# Reshaping a minibinder against ribosome hibernation promoting factor

A phenylalanine sits in the middle of this binding site, on a strand that offers a partner both an aromatic ring to lean on and a backbone to pair with. The target is ribosome hibernation promoting factor from Betaproteobacteria, and its partner is a 93-residue minibinder. All structures and binding outcomes here are computed predictions, not assay results.

Target sequence: MKIIIHGHHLEVTAAIKAHLNDKLELIKKHFHEIIQINVSLLVDKTQEKEHRQTAELSIHILGKDLFSQAHHQDLYLAIDAAVQKLDKQILKLKERTKNHHLPLHPKHKLDNFAGLNL

Starting binder: SLSRRTRRFLRFLRRRLRRLFRLARRSRNAAIARLLQRFAEAVPRQFPGLNVEIDDDGSTFTIEPTADIDDIARFTRLLRRLFRQVRRAAAAQ

Structure prediction before any mutation:
């Protein structure tokens, strides 16, 4: 999985990169289809201090484009929140995909020859 | 599969929605959230083969293409109208 990180008016330190890699590894464990994640980190001085730090994440998965953002006073907490939102988005999409062909639960298998051909 | 023209437009749409979300963020305004939801509802009705989902607090979006977009110019005009409406709502605060 390739992680592309852009900082806008902030330095992307080794500590920030390490934090991003750790949090995004959780997404990789759940969703192996992910090839690349684009991360944008920025400071928006027009916001009050509690919301100035912003993390944006975008990916292309299952033929779809997904985007999440979060804001916080602490950049690491903004990253955590944006990653959590992205994880929920992907999970929701995979649940919709499974509903077309399989039951909602991964453990539930249908050994139905006719149903598998539909 | 999608045409090159449609794929290029989807990259443009993704960039425009990101900019729109940055604008909407500055206001944190229920009127803007409603504008974004109305846009997401209008897209599949006016442009078969394209779904856009936006969450209630305006922090995520999903672009789900299923077919080529026939009238890119008309979609672009819809986007411009949306941007104007969001800017007006943000300025009213």
């Amino acid at each position: 999985m390739k992680i592309i990180i852009h900082g806008h008016h902030l330095e992307v330190t080794a500590a920030i990169k390490a934090h991003l890699n750790d949090k995004l590894e959780l997404i990789k464990k759940h969703f192996h289809e992910i090839i690349q994640i684009n991360v944008s980190l920025l400071v928006d001085k027009t916001q009050e201090k509690e919301h100035r730090q912003t993390a944006e994440l975008s990916i292309h998965i299952l033929g779809k484009d997904l985007f999440s953002q979060a804001h916080h006073q602490d950049l690491y907490l903004a990253i955590d929140a944006a990653v959590q939102k992205l994880d929920k988005q992907i999970l929701k999409l995979k649940e919709r995909t499974k509903n077309h062909h399989l039951p909602l639960h991964p453990k539930h298998k249908l050994d139905n020859f006719a149903g598998l051909n539909l | 599969s999608l045409s090159r023209r449609t794929r290029r437009f989807l990259r443009f749409l993704r960039r425009r929605l990101r900019r729109l979300f940055r604008l909407a963020r500055r206001s944190r305004n229920a009127a803007i959230a409603r504008l974004l939801q109305r846009f997401a509802e209008a897209v599949p009705r006016q442009f078969p083969g394209l779904n856009v989902e936006i969450d209630d607090d305006g922090s995520t979006f999903t672009i789900e293409p299923t077919a080529d977009i026939d009238d890119i110019a008309r979609f672009t005009r819809l986007l411009r109208r949306l941007f104007r409406q969001v800017r007006r709502a943000a300025a009213a605060q």

The binder's second strand pairs with the target strand carrying Asp65, Phe67 and Gln69. Its arginine-rich first helix lies across Phe67 and reaches the target's acidic Glu56 and Asp65. Each candidate makes one swap in the running best, initially the starting binder.

## Candidate 1: I63Y

Binder Ile63, in the second strand, pairs its backbone with target Asp65 and also packs against it. For I63Y, the model expects binding to fall.

Tyrosine keeps the backbone bond but loses the packing, and the binder shifts. Some new contacts form, but the salt bridges from binder Arg14 and Arg22 to target Asp65 and Glu56 break. The ring is probably too bulky for the original fit, and Ile63 stays.

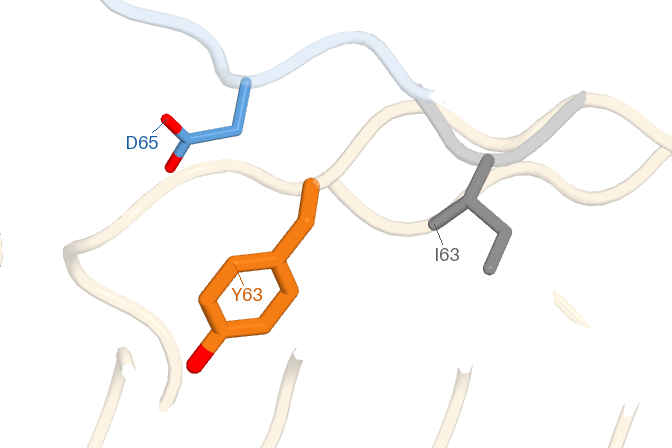
I63Y beside target Asp65, with the old binder laid onto the new pose, the old side chain gray, the new one orange and the target residue blue. Here and below, any dashes link polar atoms that lie close in one sampled model; the text counts only contacts that most of the models share.

## Candidate 2: Q37R

Binder Gln37 sits in the second helix and has no lasting contact with the target. With Q37R, the binder's hold is predicted to tighten.

Arginine makes no steady contact either, though binder Glu53 gains a salt bridge to target Lys92. The benefit is presumably indirect. Q37R joins the running best.

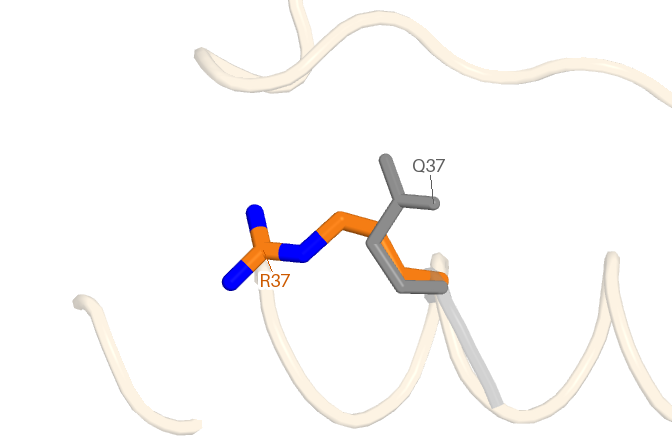
Q37R, with no target residue near enough to draw.

## Candidate 3: S59A

Binder Ser59, in the loop before the second strand, pairs its backbone with target Gln69, and both hydrogen-bonds to and rests against target Lys85. The computed effect of S59A on binding is strongly negative.

Alanine retains only the backbone bond. The pose moves, and binder Arg14 leaves target Asp65 for Glu56 and Phe67. The serine hydroxyl likely anchors this loop to Lys85, and the swap is dropped.

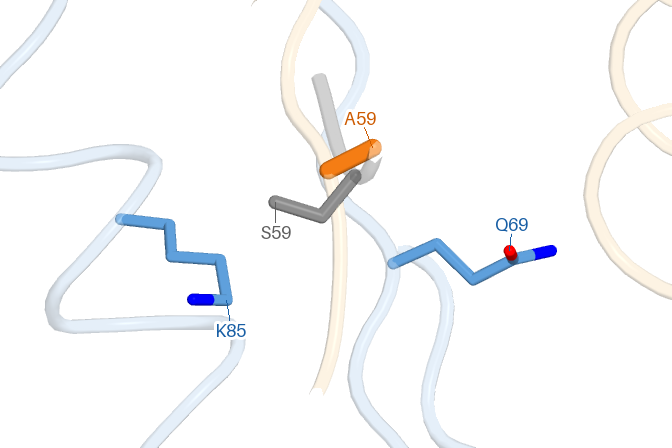
S59A with target Gln69 and Lys85.

## Candidate 4: E41R

Binder Glu41, in the second helix, makes no steady target contact. After E41R, predicted affinity for the target improves.

The pose shifts, but arginine finds no regular partner, so the contacts do not explain the gain. E41R is carried forward alongside Q37R.

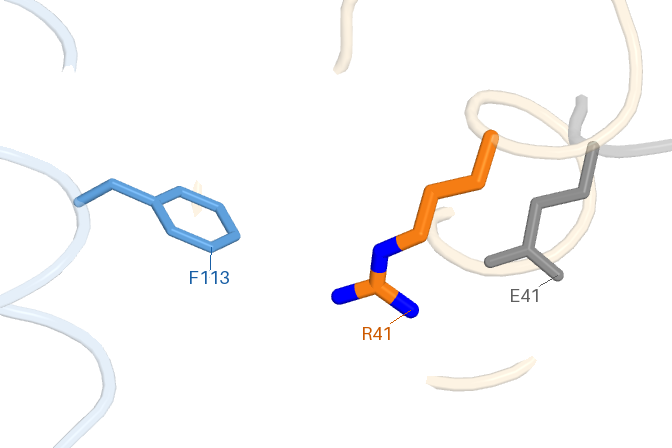
E41R with target Phe113.

## Candidate 5: G58A

Binder Gly58 is a loop residue whose backbone hydrogen-bonds to target Gln69. With G58A, the modelled association with the target improves.

Alanine keeps that bond as the pose adjusts. Because it allows fewer backbone conformations than glycine, it may steady the loop leading into the paired strand. The running best now carries Q37R+E41R+G58A.

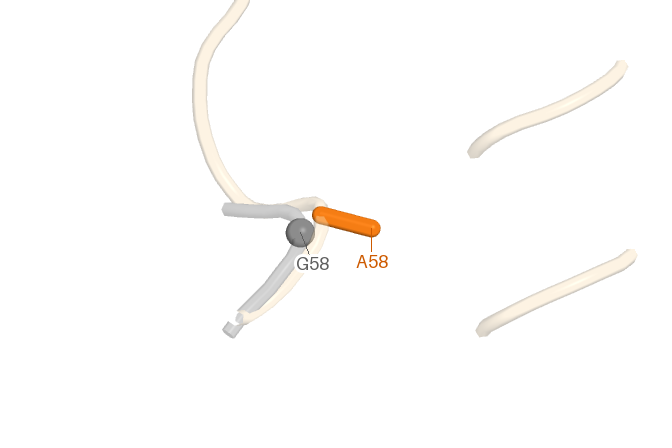
G58A, with no target residue close enough to show.

## Candidate 6: T62A

Binder Thr62, in the second strand, lies against target Leu66 and hydrogen-bonds to target Gln89. T62A makes predicted binding no different.

Alanine only grazes target Asp65, Leu66 and Gln89, and binder Arg26 loses a salt bridge to target Asp44. The threonine's contacts apparently add little net benefit. The running best stands.

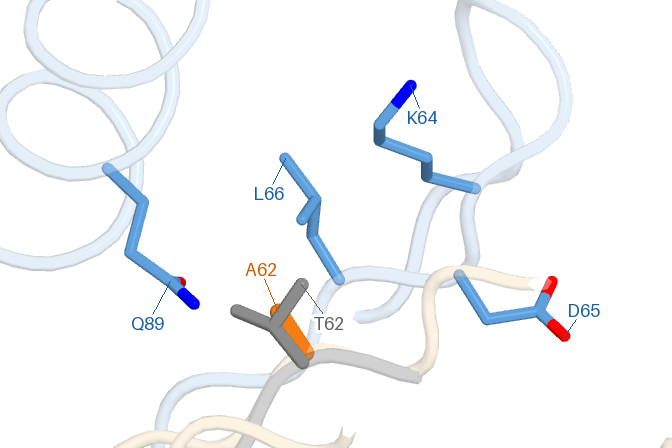
T62A among target Lys64, Asp65, Leu66 and Gln89.

## Candidate 7: F21L

Binder Phe21 extends from the first helix onto target Phe67 and Gln69. For F21L, the model expects binding to hold.

Leucine still covers Phe67 and makes a backbone hydrogen bond with Gln69. A hydrophobic side chain of moderate size seems sufficient here, even without a ring. With nothing gained, Phe21 remains.

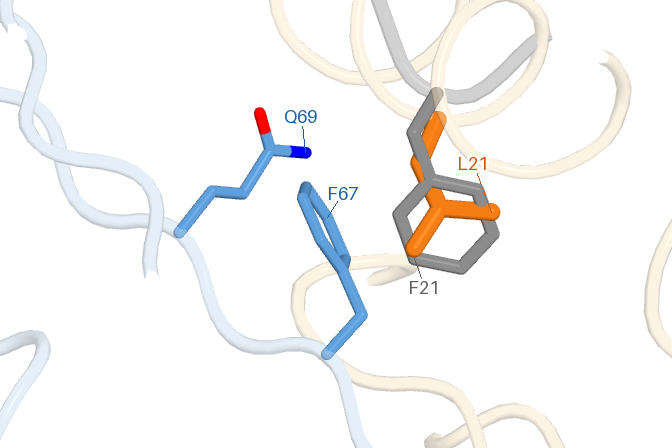
F21L with target Phe67 and Gln69, the old binder superposed on the new pose.

## Candidate 8: S59K

Binder Ser59 links its loop to target Gln69 through the backbone and to target Lys85 through a hydrogen bond and packing. With S59K, the binder's predicted hold loosens.

Lysine keeps the backbone pairing and leans on Gln69 but gives up Lys85, which bonds to the backbone of binder Ala58 instead. As with alanine, losing the hydroxyl is the likely cost, perhaps softened here by that substitute bond. Serine is retained.

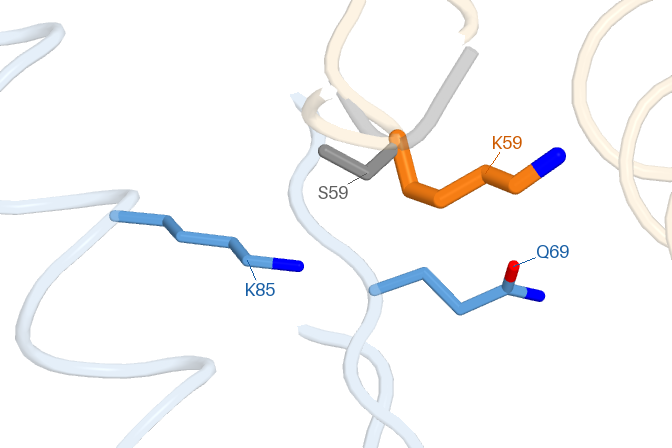
S59K beside target Gln69 and Lys85.

## Candidate 9: T62V

Binder Thr62 touches target Leu66 and shares a hydrogen bond with target Gln89. The predicted effect of T62V on binding is neutral.

Valine, similar in shape, rests on target Lys64 and Leu66. The bond to Gln89 disappears, as does the one from the backbone of binder Phe61, again suggesting that this hydroxyl is dispensable. The swap is not adopted.

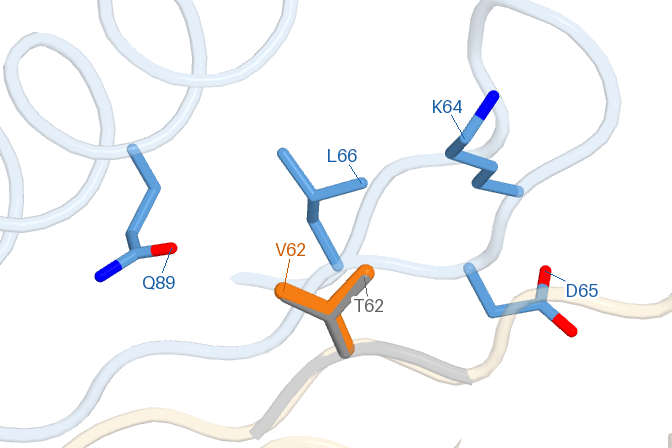
T62V with target Lys64, Asp65, Leu66 and Gln89.

## Candidate 10: R28G

Binder Arg28, in the loop after the first helix, hydrogen-bonds to target Gln47 and forms a salt bridge with target Glu48. Computed affinity after R28G is unchanged.

Glycine keeps neither contact. Polar links between loops often compete with water and cost flexibility, which may be why these matter little. The running best keeps Arg28.

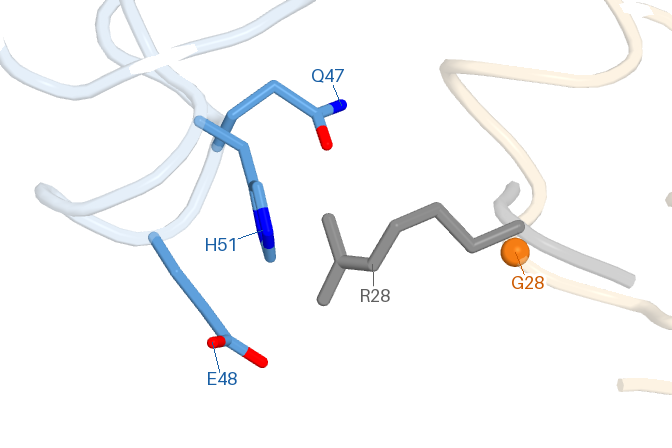
R28G near target Gln47, Glu48 and His51.

## Candidate 11: T62Y

Binder Thr62 meets target Leu66 through packing and target Gln89 through a hydrogen bond. With T62Y, the modelled association deteriorates sharply.

Tyrosine touches target Lys64, Leu66 and Leu93 and hydrogen-bonds to target Arg96, while binder Arg28 loses its salt bridge. These contacts do not readily explain so large a drop. Since alanine and valine are tolerated, the ring may strain the fit. Thr62 stays.

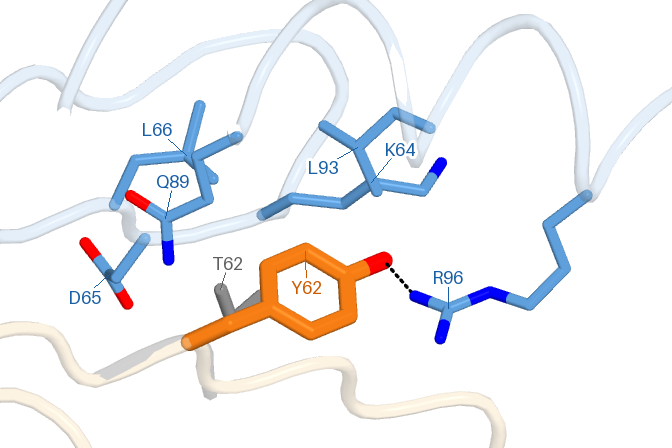
T62Y with target residues including Lys64, Leu66, Leu93 and Arg96, the old binder laid onto the new pose.

## Candidate 12: R25N

Binder Arg25, in the first helix, forms a salt bridge with target Asp44. It also hydrogen-bonds to the target's His51 backbone, Thr54 and His71, and lies against His71. R25N is predicted to make binding no different.

Asparagine keeps only the His71 contacts, and binder Arg28 settles against target His51. Either His71 supplies the useful part of the network or the rearrangement compensates. The running best is unaltered.

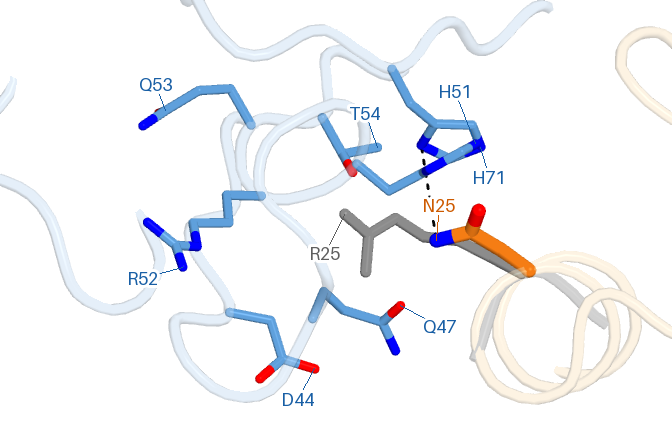
R25N with target residues including Asp44, His51, Thr54 and His71.

## Candidate 13: F61I

Binder Phe61, in the second strand, rests on target Phe67, pairs backbones with it and makes a backbone hydrogen bond to target Gln89. For F61I, the model expects binding to fall steeply.

Isoleucine preserves these contacts, but binder Ile63 stops packing against target Asp65, and binder Arg25 loses its hydrogen bond to target His71. A branched side chain probably fills the space beside Phe67 less well than a broad ring. Phe61 is kept.

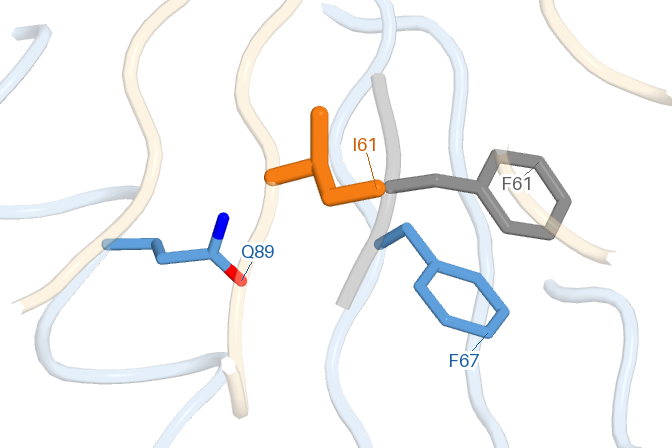
F61I with target Phe67 and Gln89.

## Candidate 14: F21Q

The ring of binder Phe21 covers target Phe67 and Gln69. With F21Q, the computed hold on the target loosens greatly.

Glutamine touches Gln69 but no longer Phe67, although binder Arg14 moves onto that ring. Given that leucine is tolerated, the likely cause is the loss of hydrophobic packing from this position. The swap is discarded.

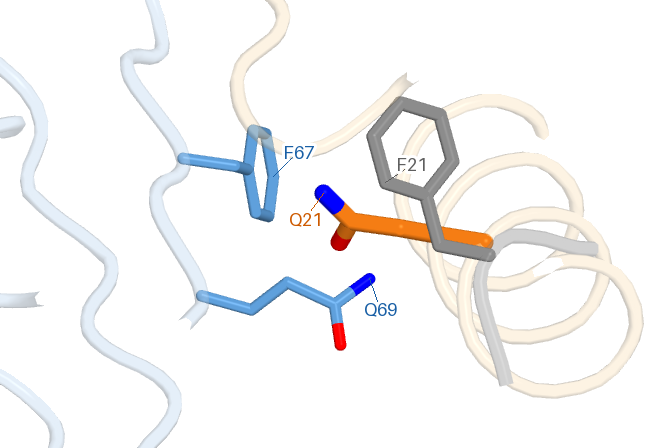
F21Q beside target Phe67 and Gln69.

## Candidate 15: F21W

Binder Phe21, lying against target Phe67 and Gln69, now becomes tryptophan. The predicted effect of F21W on binding is strongly negative.

The larger ring also reaches target Glu56 and Ser68, but the pose shifts. Binder Arg25 loses hydrogen bonds to target His51 and His71 and ends up near the like charge of target Lys85. The extra bulk seems to displace the helix, and phenylalanine stays.

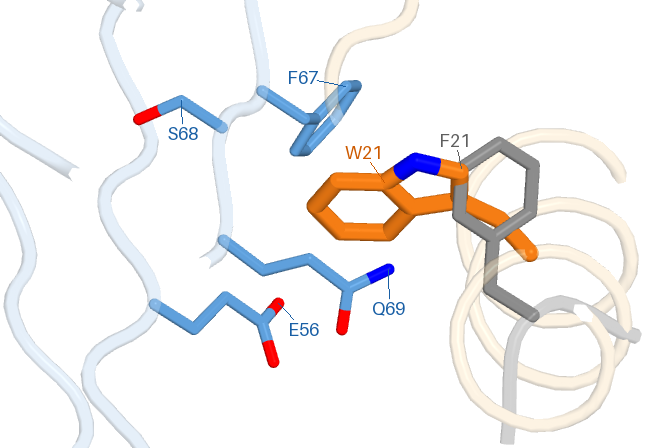
F21W with target Glu56, Phe67, Ser68 and Gln69, the old binder overlaid on the new pose.

## Candidate 16: F21R

Arginine replaces binder Phe21 at its contact with target Phe67 and Gln69. Expected affinity after F21R is greatly reduced.

The model cannot place this binder reliably, so no new contacts can be read. A charge plausibly suits this hydrophobic spot poorly, in line with the glutamine result. The running best stands.

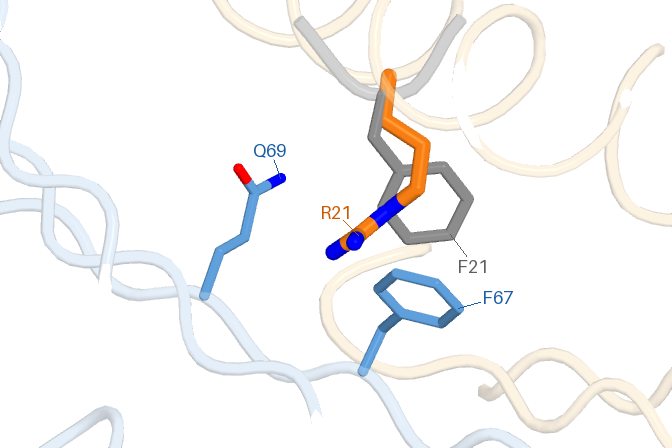
F21R with target Phe67 and Gln69.

## Candidate 17: R18D

Binder Arg18, in the first helix, lies along target Phe67. With R18D, the association is predicted to deteriorate severely.

No trustworthy pose emerges. Aspartate is probably too short to cover Phe67 and may repel nearby target Glu56, though this swap cannot separate length from charge. Arg18 is retained.

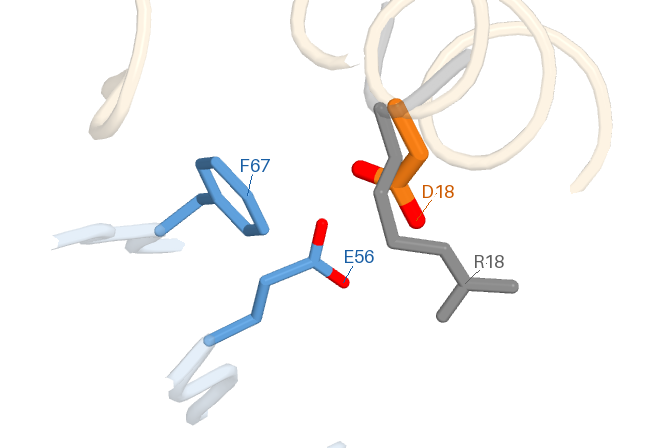
R18D with target Glu56 and Phe67, the variant laid onto the earlier design's pose.

## The final design: Q37R+E41R+G58A

The best design overall is candidate 5: SLSRRTRRFLRFLRRRLRRLFRLARRSRNAAIARLLRRFARAVPRQFPGLNVEIDDDASTFTIEPTADIDDIARFTRLLRRLFRQVRRAAAAQ

It is predicted to bind far better than the starting binder, and its interface is modelled with confidence. None of its new side chains makes a steady target contact, so the gains appear indirect.

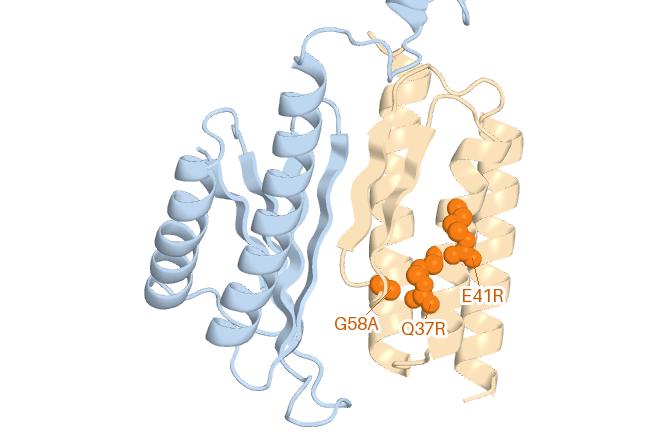
The whole final complex, with the target pale blue, the binder pale orange and the Q37R+E41R+G58A side chains as orange spheres.

## What this target wants from a binder

The predictions favor backbone pairing from binder positions 59, 61 and 63 to target Gln69, Phe67 and Asp65, with well-fitted side chains around Phe67. On the binder, that means phenylalanine at 61, phenylalanine or leucine at 21, and arginine rather than aspartate at 18. They also favor serine at 59 to engage target Lys85, isoleucine at 63, alanine at 58, and arginines at 37 and 41.

Binder position 62 accepts several small side chains, while Arg25 and Arg28 can each give up polar contacts at little predicted cost. The predictions argue against tyrosine at 62 or 63, isoleucine at 61, a polar, charged or oversized residue at 21, and removal of the hydroxyl at 59.